Fitting a nanobody to an Oscillospiraceae nucleotidyltransferase

How does a binder cover exposed hydrophobic side chains while accommodating the charged groups beside them? This site on a nucleotidyltransferase from Oscillospiraceae mixes leucines, isoleucines and aromatic rings with acidic and polar residues, mostly on helices and strands. Burying oily surface is generally favorable, but a polar group that loses its water needs a new partner.

Target sequence: MSVYTTNEIADKVRPIAEAYGIDKVYLFGSYARGEATENSDIDFYVEFSKPLGLRYCSFFSDIEESVGKSVDIITKDGLYNPVTLSMNEPLIKRILEERKCIYE

Starting nanobody: QVQLQESGGGLVQPGGSLRLSCAASGDISFIKFVGWYRQAPGHQRELVAVKDSGDEAEYTESVKGRFTISRDNARKMVYLQMNSLKPEDTAVYYCNALRPFRRPREGDKPRYWGQGTQVTVSS

Folding the sequences together gives this model.
């Protein structure tokens, strides 16, 4: 199992996103650009109404186990945190350009 | 790069206590969460305890009230105090560091693992 389709990723993510009360999940990075290889991480951007807090850790683990690949999970509150905002601006721009909604 | 090294595992009787330590080295900037996972033979690795950079911590149900995670940011140490140990706590315990997002450098990863330390609670 070298490279997932978007639909395969969406199917794996949906039950987990539902269980954690996630509002939206987007792909970005190589999977969103259609450039993923078998060694590519899967990059997710997620939005939710109430912060996950420490449940972020179990959410990360559940997604990683479900897809069986290295993942990165960017949250809206982390991305727009005022303390790191200037550092995050290039990432924000890349996500806005590339994102592909896979759960809503 | 972040490197994690666990210590403090061993053999203990039921009802006993152990304190696991995890030393972090390298660039620990942006590490938001630290935690402990465990893996028993034939089982998947499971979350035991997690702590953010502040005062918040959470535990899996089976260890609540018995285990305490703590963090010394100045010394780059993470601890797991394990009390009232039971045979079902027998596992390899892994220290974990999680950076929710961010790769300031090539080769940075969102999650780092230690090598593990064995805890055996003999009946």
């Amino acid at each position: 199992m070298s490279v997932y389709t978007t639909n395969e990723i969406a199917d794996k993510v949906r039950p987990i996103a539902e269980a954690y009360g996630i509002d939206k999940v987007y792909l970005f990075g190589s999977y969103a650009r259609g450039e993923a290889t078998e060694n590519s991480d899967i990059d997710f951007y997620v939005e939710f109404s109430k912060p996950l807090g420490l449940r972020y850790c179990s959410f990360f683990s559940d997604i990683e186990e479900s897809v069986g690949k290295s993942v990165d999970i960017i949250t809206k509150d982390g991305l727009y945190n005022p303390v790191t905002l200037s550092m995050n601006e290039p990432l924000i721009k890349r996500i806005l350009e590339e994102r592909k909604c896979i759960y809503e | 790069q972040v490197q994690l090294q666990e210590s403090g595992g061993g053999l203990v009787q039921p009802g006993g206590s152990l304190r696991l330590s995890c030393a972090a080295s390298g660039d620990i900037s942006f590490i938001k969460f630290v935690g402990w996972y465990r893996q028993a033979p034939g089982h998947q690795r499971e979350l035991v305890a997690v702590k953010d950079s502040g005062d918040e911590a959470e535990y899996t149900e089976s260890v609540k009230g018995r285990f305490t995670i703590s963090r010394d940011n100045a010394r780059k140490m993470v601890y797991l105090q394990m009390n009232s140990l039971k045979p079902e706590d027998t596992a390899v315990y892994y220290c974990n560091a999680l950076r929710p997002f961010r790769r300031p450098r090539e080769g940075d990863k969102p999650r780092y693992w230690g090598q593990g330390t064995q805890v055996t609670v003999s009946s």

Residues are numbered sequentially along each chain, not by an antibody scheme, and CDR1 to CDR3 are the nanobody's binding loops. All structures and outcomes are computed rather than measured, with each swap's effect inferred from how a model rates the predicted interface. Each design is built on, and compared with, the best so far, called the template.

Problem: What happens with Phe33→Trp in the binder's CDR1?

Solution: Predicted binding is reduced. Phe33 rests against target Leu54, Tyr56 and Cys57, whereas the tryptophan design cannot be placed reliably. The larger ring may not fit this helical surface.

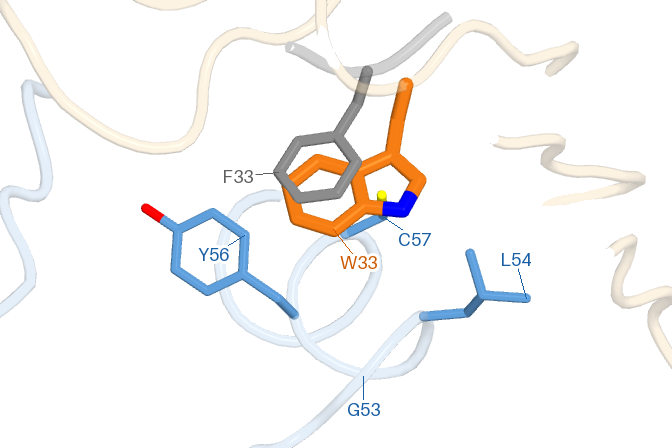
Phe33→Trp beside target Gly53, Leu54, Tyr56 and Cys57, with the old side chain gray, the new one orange and target residues blue. Here and below, any dashes link polar atoms that lie close in one sampled model; the description keeps to bonds found in a majority of the models.

Problem: How do Asp52→Leu in CDR2 and Phe101→Ser in CDR3 fare together?

Solution: The pair reduces predicted binding. In the template, Asp52 only grazes target Leu54, while Phe101 lies against target Ile74 and Gly78. The new design has no dependable pose. Losing the ring's packing could matter, but the two swaps cannot be separated.

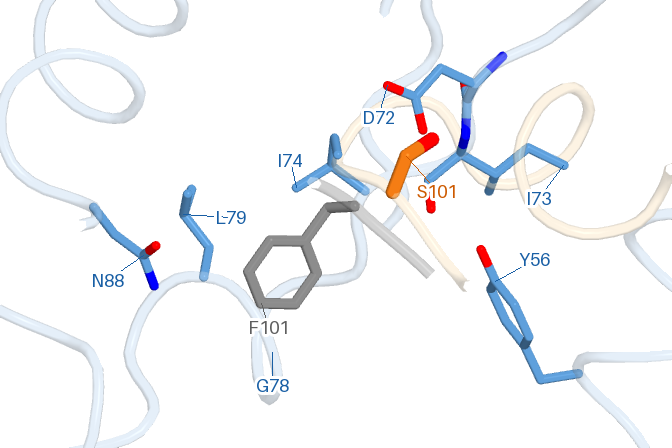
Phe101→Ser, laid onto the template's pose, near target Tyr56, Ile74, Gly78 and Leu79.

Problem: What does reversing a CDR3 charge with Arg111→Asp do?

Solution: It reduces predicted binding. Arg111 packs against target Phe60, hydrogen-bonds to Ser61 and forms a salt bridge with Glu64. The variant's placement is uncertain, but a short, negative aspartate would plausibly lose that reach and repel the glutamate.

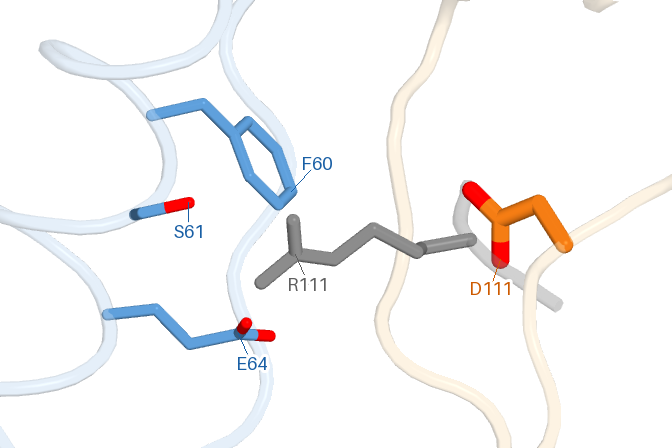
Arg111→Asp with target Phe60, Ser61 and Glu64.

Problem: What follows from Val50→Asn in CDR2?

Solution: Predicted binding is improved, and this design becomes the template. Valine touches target Leu54 and Cys57, while asparagine keeps only Cys57. A small polar amide may suit this spot, though the contacts alone do not explain the gain.

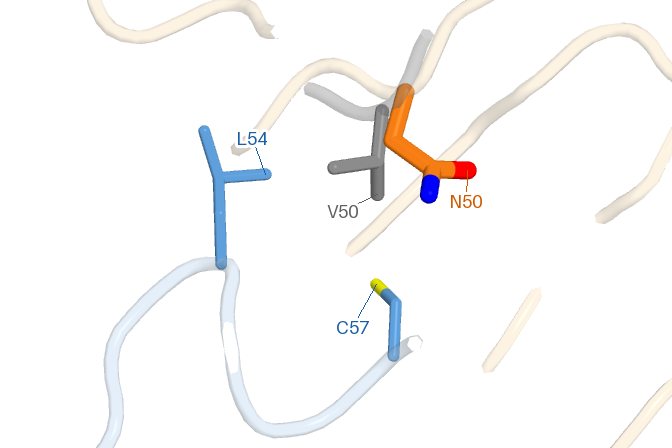
Val50→Asn beside target Leu54 and Cys57.

Problem: How does the binder respond to Glu58→Ser in CDR2?

Solution: Its predicted binding is reduced. Glutamate leans on target Leu54, which serine scarcely reaches, and the backbone hydrogen bond from binder Pro100 to target Tyr56 also disappears. Glutamate's methylene groups may supply useful packing despite its charged tip.

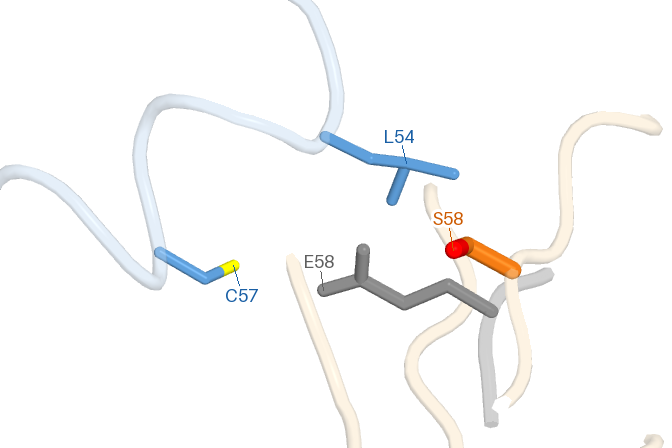
Glu58→Ser beside target Leu54 and Cys57.

Problem: What comes of combining Glu56→Tyr in CDR2 with Leu98→Phe in CDR3?

Solution: Predicted binding is essentially unchanged, so the template stays. The new tyrosine makes less contact with target Leu54 than glutamate does, and Phe98 covers the same target Tyr56, Cys57 and Phe60 as leucine. Elsewhere, binder Phe101 trades target Leu79 and Leu91 for Thr84, and binder Arg102 nears the like charge of target Arg94. The swaps may be individually neutral or may offset each other.

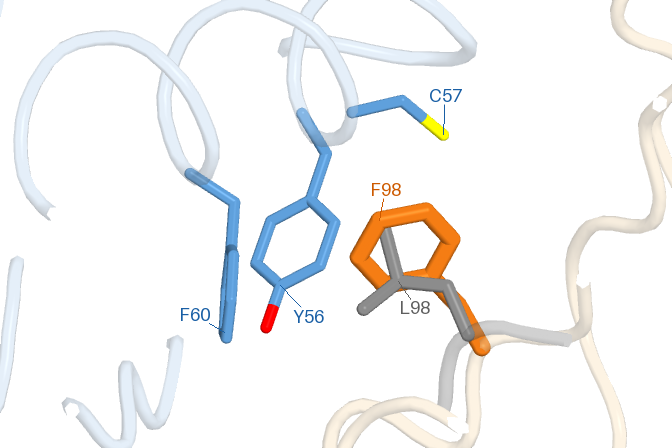
Leu98→Phe with target Tyr56, Cys57 and Phe60.

Problem: What is the effect of Phe33→Ala in CDR1?

Solution: Predicted binding is greatly reduced. The template's ring spans target Gly53, Leu54, Tyr56 and Cys57, and the alanine design finds no convincing placement. A methyl group probably covers too little of this patch.

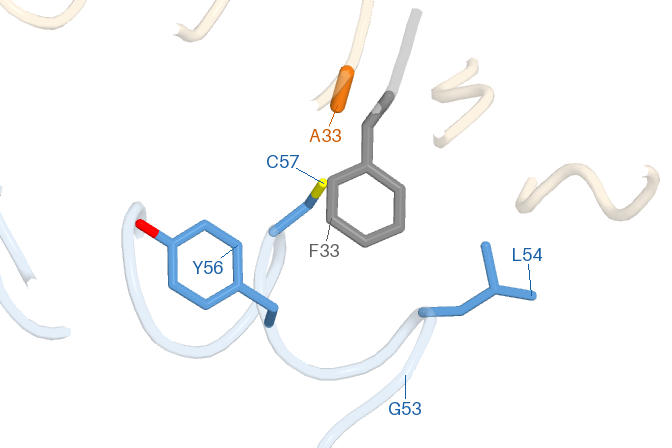
Phe33→Ala with target Gly53, Leu54, Tyr56 and Cys57.

Problem: And Phe33→Asp at the same position?

Solution: This also sharply reduces predicted binding and leaves the pose uncertain. Aspartate removes the ring from target Leu54 and Tyr56 and offers a charge that is costly to bury. Together with tryptophan and alanine, it suggests a need for a hydrophobic group of about phenylalanine's size.

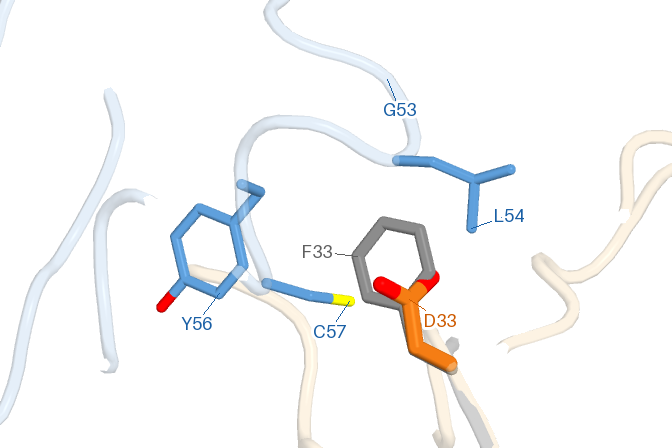
Phe33→Asp, laid onto the template's pose, with target Gly53, Leu54, Tyr56 and Cys57.

Problem: How does Asn50→Phe in CDR2 fare?

Solution: Predicted binding is reduced. Asparagine sits against target Cys57, while the phenylalanine design yields no trustworthy arrangement. The ring may be too bulky or too nonpolar here.

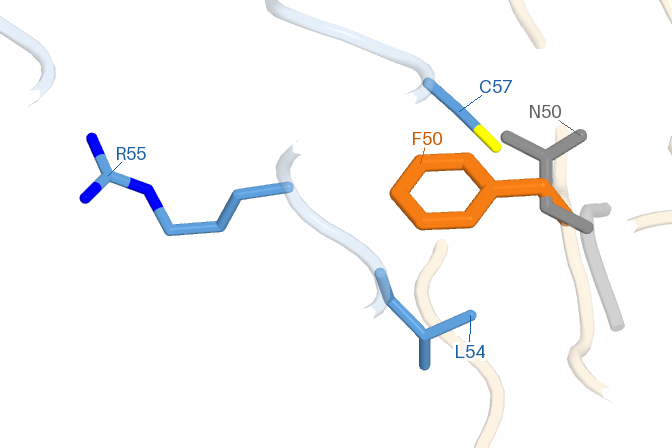
Asn50→Phe near target Leu54, Arg55 and Cys57.

Problem: What does Glu58→Ala do in CDR2?

Solution: The swap reduces predicted binding. Like serine, alanine only brushes target Leu54, against which glutamate packs. Since polar and nonpolar short residues both lose ground, length seems to matter, although a role for charge is not excluded.

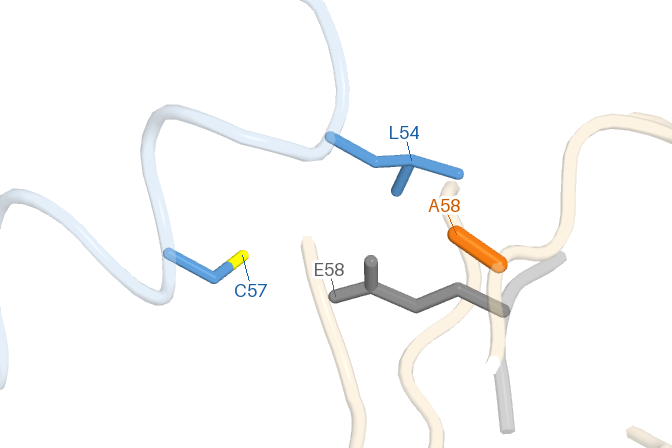
Glu58→Ala beside target Leu54 and Cys57.

Problem: What happens when CDR3 takes both Pro100→Asp and Arg102→Pro?

Solution: Predicted binding is improved, and both swaps enter the template. Position 100 gives up its packing and backbone hydrogen bond with target Tyr56, and the aspartate lightly touches target Thr75 and Gly78. Position 102 loses a salt bridge to target Asp72, but its proline nestles among target Ile74, Gly78, Leu79, Asn88 and Leu91. Binder Phe101 meanwhile leaves target Ile74, Leu79 and Asn88. Moving the proline appears to reshape the loop over this largely hydrophobic patch, though neither swap can take sole credit.

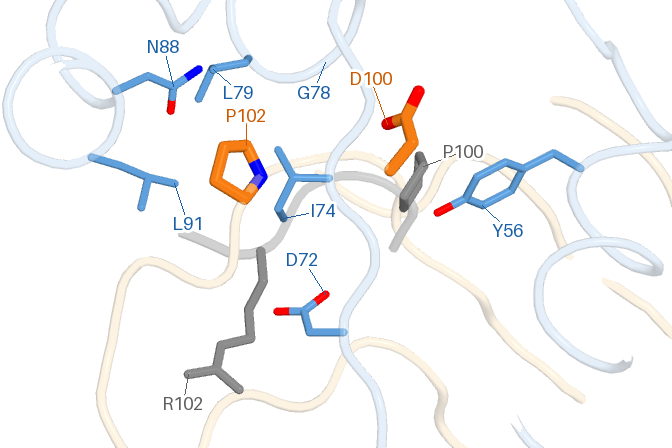
Pro100→Asp and Arg102→Pro with target Tyr56, Asp72, Ile74, Gly78, Leu79, Asn88 and Leu91.

Problem: What follows from Asn50→Asp in CDR2?

Solution: Predicted binding is greatly reduced. Aspartate keeps the contact with target Cys57 and adds Leu54. The two side chains are nearly the same shape, so the likely cost is placing a charge against nonpolar surface.

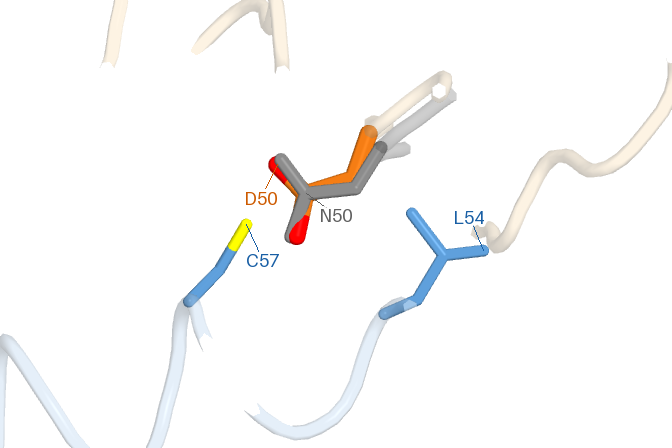
Asn50→Asp beside target Leu54 and Cys57.

Problem: How does Pro110→Lys in CDR3 affect the design?

Solution: It strongly reduces predicted binding. Both residues lie against target Phe60 and Asp72, so the contacts offer no explanation. Proline's rigid backbone may hold the loop in a way that flexible lysine cannot.

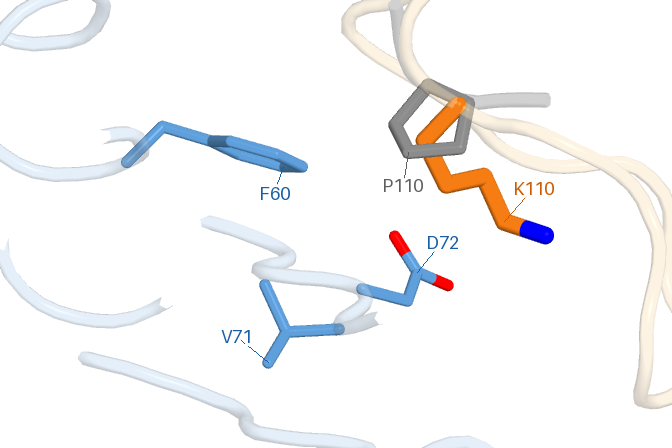
Pro110→Lys with target Phe60, Val71 and Asp72.

Problem: What does Asn50→Phe do now that the template carries Asp100 and Pro102?

Solution: Predicted binding is again reduced, this time by a wide margin. Phenylalanine retains the contact with target Cys57, binder framework residue Tyr37 gains a hydrogen bond to target Ser61, and binder Pro104 meets target Met87. These additions do not explain the loss, and show that extra contacts need not mean a better design.

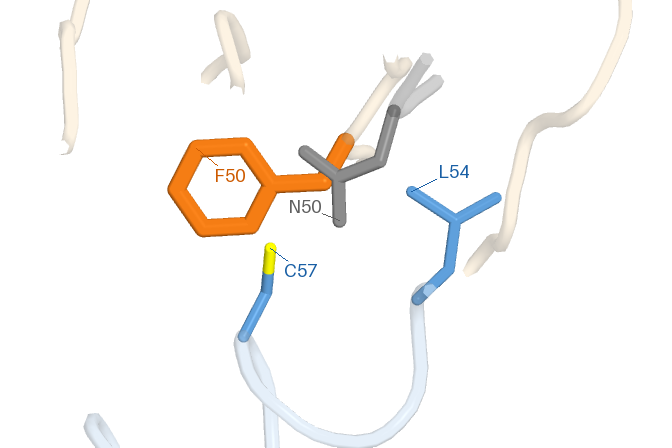
Asn50→Phe beside target Leu54 and Cys57.

Problem: What about Asn50→Ile?

Solution: Here too, predicted binding is greatly reduced. Isoleucine keeps target Cys57 and adds Leu54, much like the original valine. With asparagine ahead of valine, isoleucine, phenylalanine and aspartate, the position seems to prefer a compact side chain that is polar but uncharged.

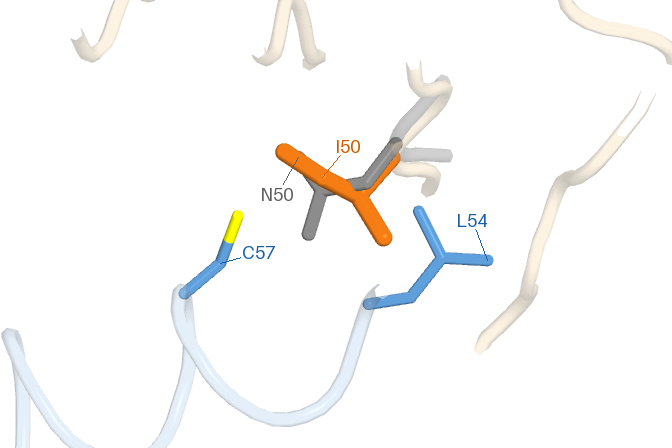
Asn50→Ile beside target Leu54 and Cys57.

Problem: What does Phe101→Ser in CDR3 do on its own in this template?

Solution: Predicted binding is greatly improved, and the swap is kept. Phenylalanine here rests on target Asn81 and Thr84, whereas serine sits against target Gly78. Neighboring binder Asp100 now packs against target Thr75 and hydrogen-bonds to it, including backbone to backbone. The smaller residue probably lets the loop settle onto the target strand. The same swap reduces predicted binding when paired with Asp52→Leu in the starting nanobody, so its value may depend on Pro102 having taken over the hydrophobic patch, though that comparison does not isolate the cause.

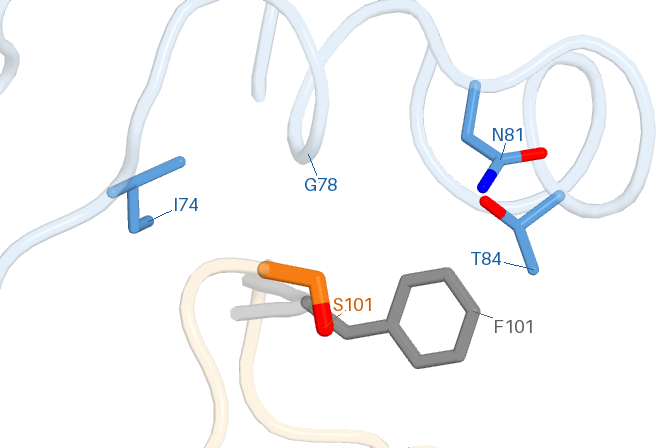
Phe101→Ser with target Ile74, Gly78, Asn81 and Thr84.

This last design is the best overall. It carries Val50→Asn, Pro100→Asp, Phe101→Ser and Arg102→Pro, its interface is modelled with confidence, and its predicted binding is greatly improved over the start.

Final nanobody: QVQLQESGGGLVQPGGSLRLSCAASGDISFIKFVGWYRQAPGHQRELVANKDSGDEAEYTESVKGRFTISRDNARKMVYLQMNSLKPEDTAVYYCNALRDSPRPREGDKPRYWGQGTQVTVSS

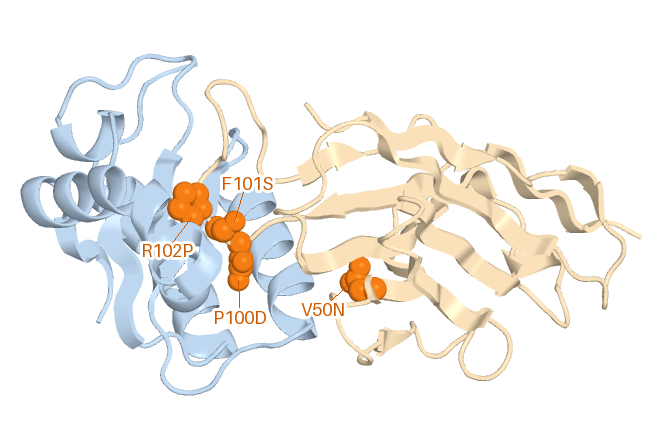
The whole final complex, with the target pale blue, the binder pale orange and side chains that differ from the start as orange spheres.

What does this target want from a binder? Along the target's helical surface from Leu54 to Glu64, the predictions favor closely sized packing. Binder Phe33 covers target Gly53, Leu54, Tyr56 and Cys57, binder Glu58 has the length to reach target Leu54, and binder Asn50 sets a neutral amide against target Cys57. Binder Leu98 adds hydrophobic cover, and phenylalanine may be tolerated there. Around target Phe60, the favored binder residues are rigid Pro110 and long, positive Arg111, which also engages target Ser61 and Glu64.

On the neighboring strand and helices, the predictions favor a compact Asp100, Ser101 and Pro102 in the binder's CDR3. Aspartate bonds to target Thr75, serine fits against Gly78, and proline covers Ile74, Leu79 and Leu91. Binder Arg99 and Arg103 flank them with salt bridges to target Asp72, and Arg103 also pairs with target Asp41, although neither arginine is tested by a swap.

In the binder, the predictions argue against enlarging, shrinking or charging position 33, placing a hydrophobic or acidic residue at 50, shortening 58, putting lysine at 110, reversing the charge at 111, and keeping a bulky ring at 101 once Asp100 and Pro102 are in place.